Target, the head decoration protein from Fusobacteriaceae: MASFERKSYTQERGIKRIQGDMKVVLGKEEVTLETYTALAQSKTDGKFYKYVPGDADKGIIIGLYTGDKIVLTAAGKDVLGTITTQAIVGKEDIKGIDFGTDFTAITQLKQSGIIIVDTIDGTEEA

Starting design, a 63-residue minibinder: MSEFQWRMALRLHMQMAPAIEAKFAKKKNPSPEDIEEYIDDMELLEQAFREDFREYLRDLAAQ

A model of the two together, with the target as the first chain:
């Protein structure tokens, strides 16, 4: 039992990883972005917005928002944000995607370099 | 930041600049507010590029 607990602790440390992030311009919209919300690049202005499945403008996932929770508004100025395109994350950590209905999201994330694990193995009762 | 990550960041930054310029170019009679938005957009993009490049260079030098 003790060896399983030590093994589980080691696996937990290596399960969730963000391989750095990069700066992008977040466009104006009425939305709250939580950490690891899927982001798309607008084909109209090149800025980043919350991913909208099937949308002609914001329908392609580029990566995951890596900043703290932020409330965006349609008023004011655009802001600087951060996005990652290389990570190992669980489905439960990703925001803004319904994996039960959006069957292309895993492929899109993988093409960016984000590897989805079906369960973050939190054997320590995560 | 790795070389691969820097090349990805550079690609994203190079895509943002022409999109911002194209959006501004579509405004046939830009208002002062349109001009300020363009300036603010370009300043944010420049800041994003500079911060990412600095991180890449710093990580390279630490090797």
């Amino acid at each position: 039992m003790a060896s399983f607990e030590r093994k589980s602790y080691t696996q937990e440390r290596g399960i969730k990883r963000i391989q750095g992030d990069m700066k992008v311009v977040l466009g104006k919209e009425e939305v709250t972005l939580e950490t690891y919300t899927a982001l798309a690049q607008s084909k109209t202005d090149g800025k980043f917005y919350k991913y909208v499945p099937g949308d002609a403008d914001k329908g392609i996932i580029i990566g995951l928002y890596t900043g703290d929770k932020i409330v965006l508004t349609a008023a004011g100025k655009d802001v600087l944000g951060t996005i990652t395109t290389q990570a190992i994350v669980g489905k439960e950590d990703i925001k803004g995607i319904d994996f039960g209905t959006d069957f292309t999201a895993i492929t899109q994330l993988k093409q960016s370099g984000i590897i989805i694990v079906d369960t973050i193995d939190g054997t320590e009762e995560a | 930041m790795s070389e691969f990550q820097w090349r990805m960041a550079l690609r994203l930054h190079m895509q943002m600049a022409p999109a911002i310029e194209a959006k501004f170019a579509k405004k046939k009679n830009p208002s002062p507010e349109d001009i300020e938005e363009y300036i603010d957009d370009m300043e944010l993009l420049e800041q994003a590029f500079r911060e990412d490049f600095r991180e890449y260079l710093r990580d390279l030098a630490a090797q």

The site was a patch of strands and loops, where the target's nonpolar M22, V25, F48, I62 and L80 lay among its charged K23, D45, K47 and D78. The binder met it with two helices. All structures and outcomes here were computed rather than measured, so every statement about binding is a prediction. Each step mutated the best design so far, called the template.

## Step 1: A48F

The binder's A48, on helix 2, rested against target K23. With A48F, the binder was predicted to bind far less readily, and the mutation was dropped. The variant could not be placed reliably on the target, perhaps because the ring had no room.

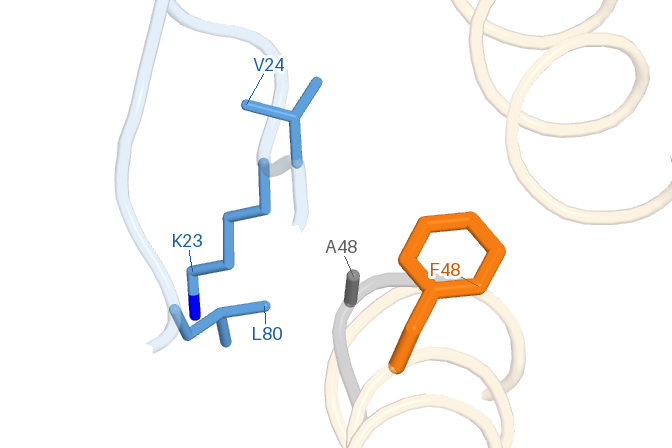
A48F, with the old side chain in gray, the new one in orange, and target K23, V24 and L80 in blue. Only one of the repeated predictions is pictured each time, with dashes for its possible hydrogen bonds; the discussion ignores those that don't recur across predictions.

## Step 2: I20L

On helix 1, I20 touched target K47. Predicted binding improved with I20L, which entered the template. The leucine lay against target D45, while the binder's M16 traded target V24 and F48 for K47. Moving the side chain's branch point may have let the helix settle differently.

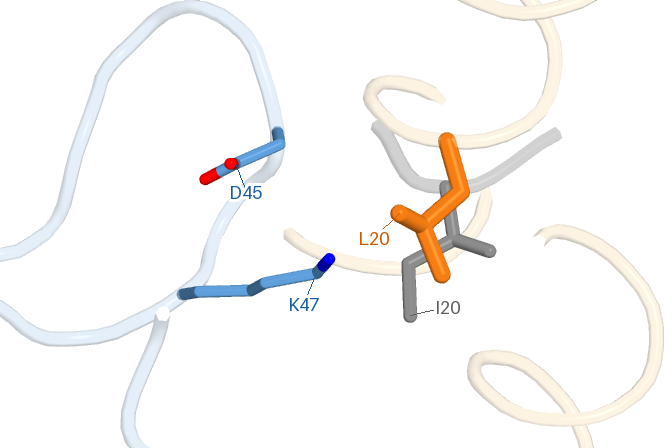
I20L beside target D45 and K47.

## Step 3: A48Y

This step put tyrosine in place of A48, the alanine against target K23. Next to the template, the variant was predicted to bind far worse, and it was discarded. Again no dependable bound structure emerged, suggesting a space too tight for either aromatic ring.

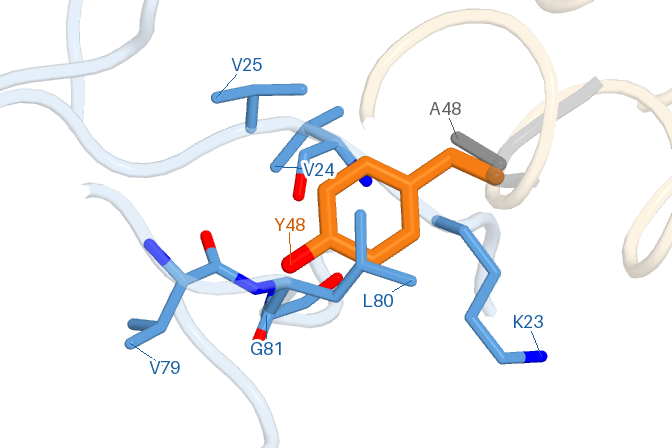
A48Y laid onto the earlier design's pose, near target K23, V24, V25 and L80.

## Step 4: D52N

D52, on helix 2, touched target M22 and K23 and hydrogen-bonded to the latter's backbone. Carrying D52N, the binder was expected to bind more readily and became the template. Asparagine kept those contacts. Its amide can donate a hydrogen bond and is less costly to bury than a carboxylate, which may explain the gain.

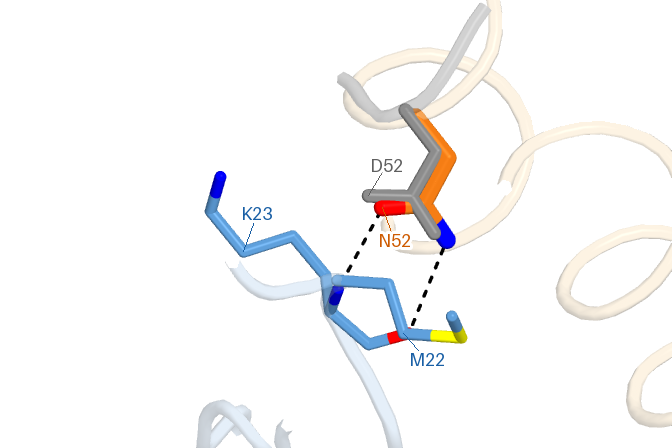
D52N with target M22 and K23.

## Step 5: Q5I

In the template, Q5 on helix 1 touched target Q19 and hydrogen-bonded to the backbone of target G20. Modelled binding suffered with Q5I, so glutamine stayed. Isoleucine touched only target Q86, and losing the backbone hydrogen bond was the likely cost.

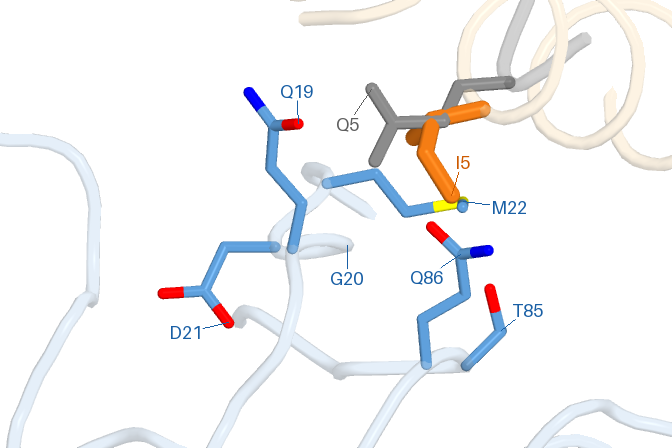
Q5I near target Q19, G20 and Q86.

## Step 6: Q15N

Q15, on helix 1, leaned on target Q41. The Q15N variant was predicted to bind better than the template and replaced it. Asparagine kept the contact and added a hydrogen bond to the same residue, probably because the shorter side chain positioned its amide better.

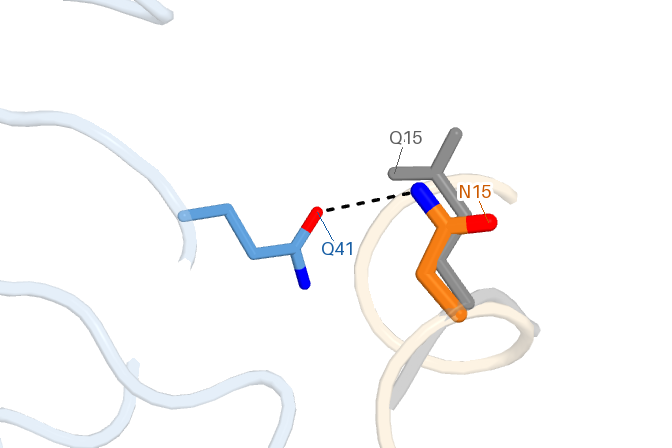
Q15N beside target Q41.

## Step 7: Q47F

The binder's Q47, on helix 2, lay against target L80. With Q47F, the binder was predicted to bind far less readily, and the template stood. Phenylalanine still touched that leucine, a reasonable nonpolar pairing, so the contacts did not explain the loss.

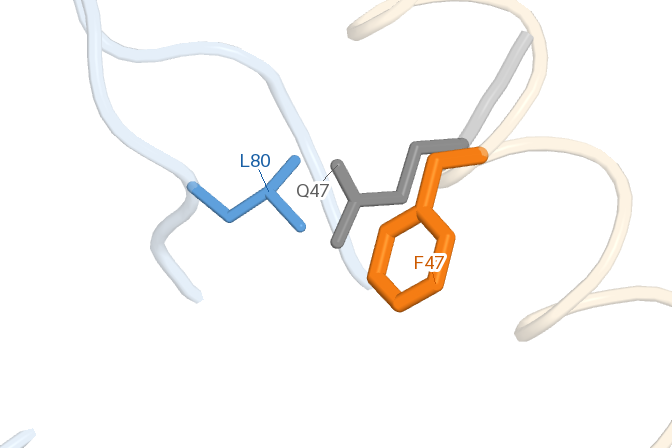
Q47F beside target L80.

## Step 8: L20Y

The template's L20 rested on target D45. Computed binding suffered badly under L20Y, and leucine stayed. Tyrosine touched target K47 instead, while the binder's L12 and N15 lost their hydrogen bonds to target Q41. The ring may have displaced helix 1, at a cost that new contacts with target Q86 and V79 did not repay.

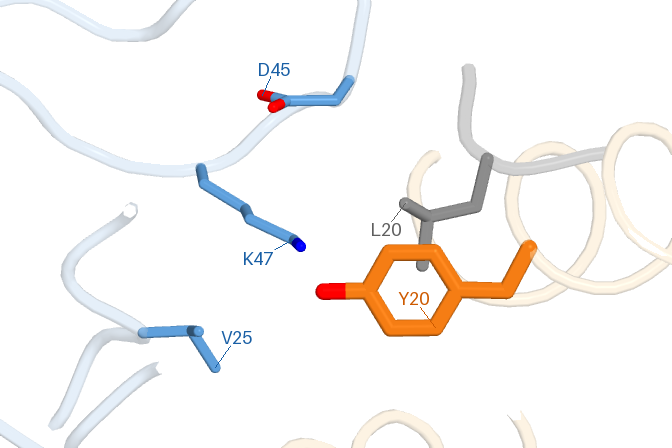
L20Y with target V25, D45 and K47.

## Step 9: F4M and F49V

F4, on helix 1, touched target Q86, whereas F49, on helix 2, had no lasting contact with the target. Next to the template, the double variant was predicted to bind worse and was set aside. M4 only grazed target Q86, and V49 stayed out of the interface. Either a thinner contact or looser packing within the binder could have been responsible.

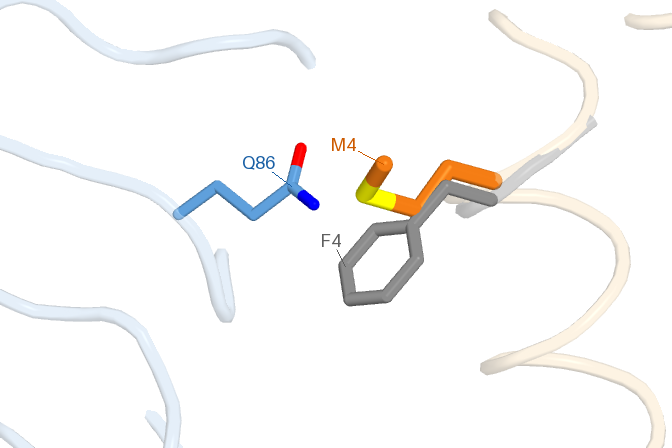
F4M beside target Q86.

## Step 10: L12D and D41E

L12, on helix 1, nestled against target F48 and I62, and its backbone hydrogen-bonded to target Q41. The binder's D41, on helix 2, formed a salt bridge with target K47 near target D78. With L12D and D41E, the binder was expected to bind less readily, and neither was kept.

E41 preserved the salt bridge. D12 hydrogen-bonded to target Q41 but lost the nonpolar contacts, and the binder's N15 let go of that glutamine. A charge on a hydrophobic patch was the likelier cause, though neither mutation was tried alone.

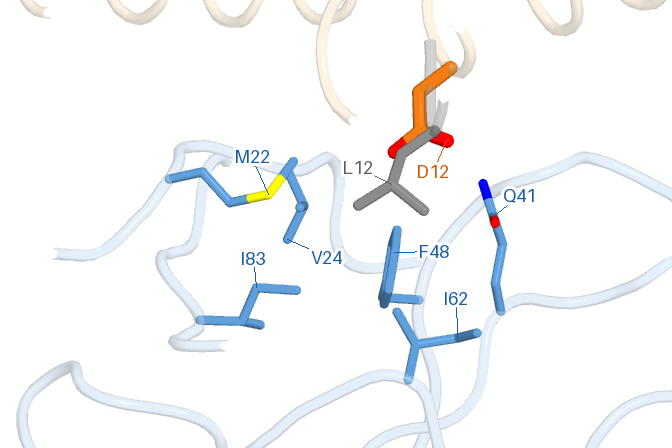
L12D among target M22, Q41, F48 and I62.

## Step 11: L20M

Methionine next replaced L20, which touched target D45. Predicted binding fell sharply, and leucine remained. M20 lay against target K47, and the binder's N15 packed less closely with target Q41. Isoleucine, tyrosine and methionine had all touched that lysine and fared worse than leucine, suggesting that shape mattered here beyond hydrophobicity.

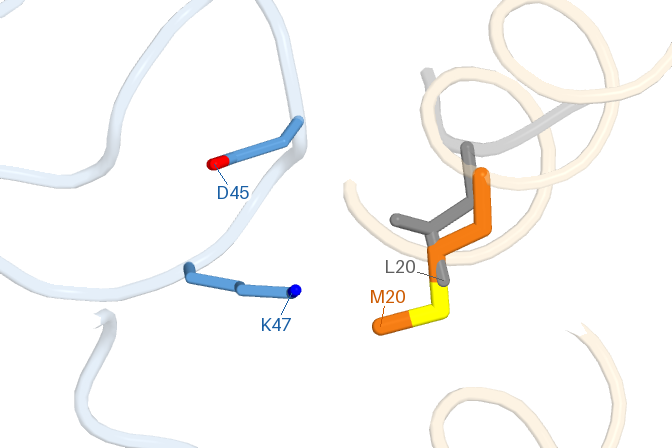
L20M with target D45 and K47.

## Step 12: K23R

The binder's own K23, on helix 1, sat near the like charge of target K47. The K23R variant was predicted to bind better than the template and was carried forward. Arginine remained near that lysine but also formed a salt bridge with target D45. This may have helped, although the bridge did not persist in later models.

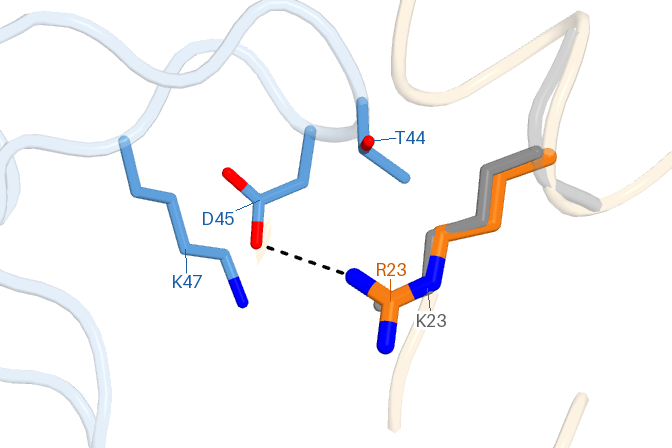
Binder K23R with target T44, D45 and K47.

## Step 13: Q5N and R23H

The binder's Q5 now hydrogen-bonded to target Q86 and the backbone of target Q19, while its R23 paired with target D45. With Q5N and R23H, the binder was predicted to bind far less readily, and both were dropped. N5 kept only the backbone bond. H23 touched target D45 without a salt bridge, and the binder's L20 lost contact with that aspartate. Shorter reach at either position could have contributed.

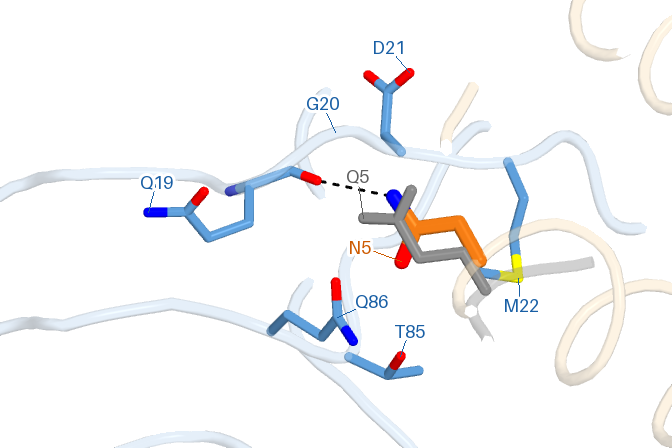
Q5N near target Q19, G20 and Q86.

## Step 14: P18E and Q47E

P18, on helix 1, made no consistent target contact, and Q47 touched target L80. Modelled binding improved with P18E and Q47E, and both joined the template. E18 found no steady partner and E47 still touched target L80, so the contacts offered no explanation. Removing proline may have steadied the helix, but neither mutation could be credited alone.

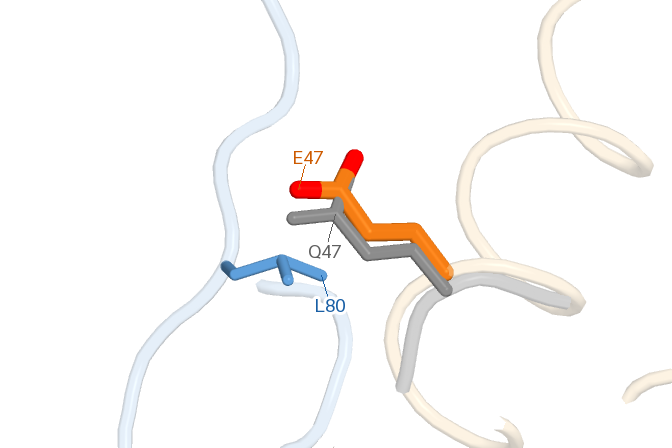
Q47E beside target L80.

## Step 15: E51L

E51, on helix 2, lay against target K23. The E51L variant was predicted to bind about as well as the template, which stayed unchanged. Leucine made the same contact, suggesting that the negative charge contributed little here.

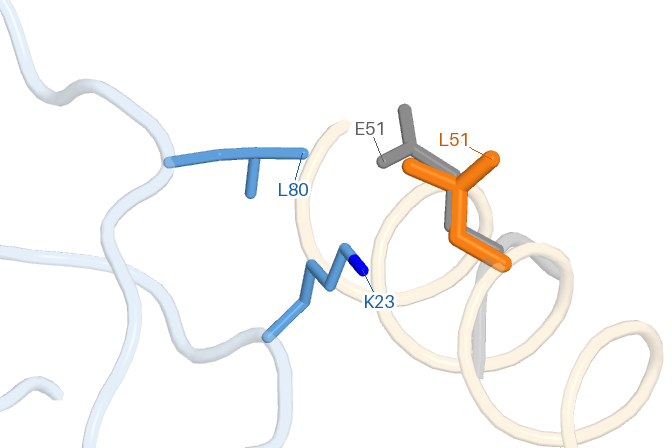
E51L with target K23 and L80.

## Step 16: R23K and E51R

By now the binder's R23 only brushed target T44 and D45, while its E51 still touched target K23. With R23K and E51R, the binder was expected to bind much as before, and neither was adopted. The restored lysine grazed target T44, and R51 touched target K23 and L80. Both positions may have been tolerant in this template, or the effects may have cancelled.

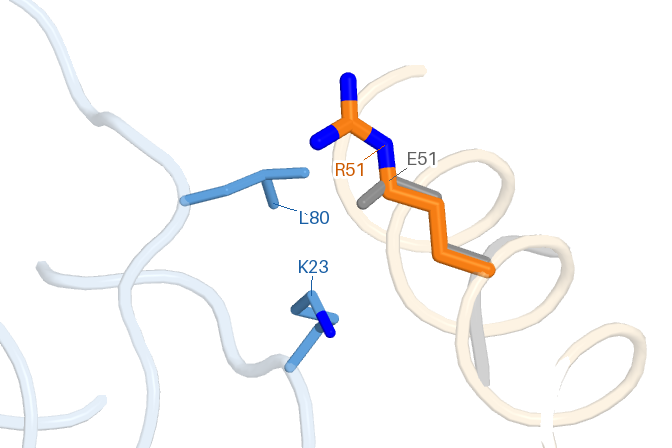
E51R with target K23 and L80.

## The resulting design

The best design came from step 14 and carried Q15N, P18E, I20L, K23R, Q47E and D52N. It was predicted to bind far better than the start, with a confidently modelled interface.

Final sequence: MSEFQWRMALRLHMNMAEALEARFAKKKNPSPEDIEEYIDDMELLEEAFRENFREYLRDLAAQ

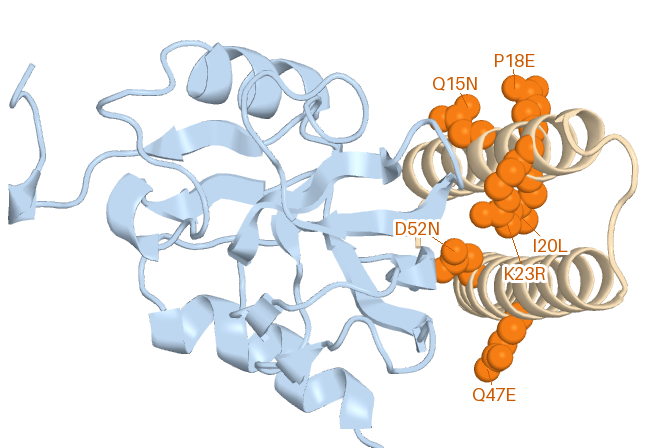
The final complex, with the target in pale blue, the binder in pale orange and the side chains that differ from the start as orange spheres.

## What the target wanted

On helix 1, the predictions favored a nonpolar face flanked by well-placed amides. The binder's M8 and A9 covered target M22, its L12 met target F48 and I62, and its M16 lay on target V25. Glutamine at position 5 reached target Q19 and Q86, and asparagine at 15 hydrogen-bonded to target Q41. Leucine was the best residue tried at 20, against target D45. Arginine at 23 helped when introduced, though its lasting value was uncertain.

On helix 2, the predictions favored small alanine at 48 and neutral asparagine at 52, both beside target K23. The best design also kept an acid at 41, paired with target K47, and leucine at 44, on target V25. Position 51 appeared permissive.

The predictions argued against aromatic rings at binder positions 47 and 48, tyrosine or methionine at 20, isoleucine at 5 and, less certainly, an acid at 12.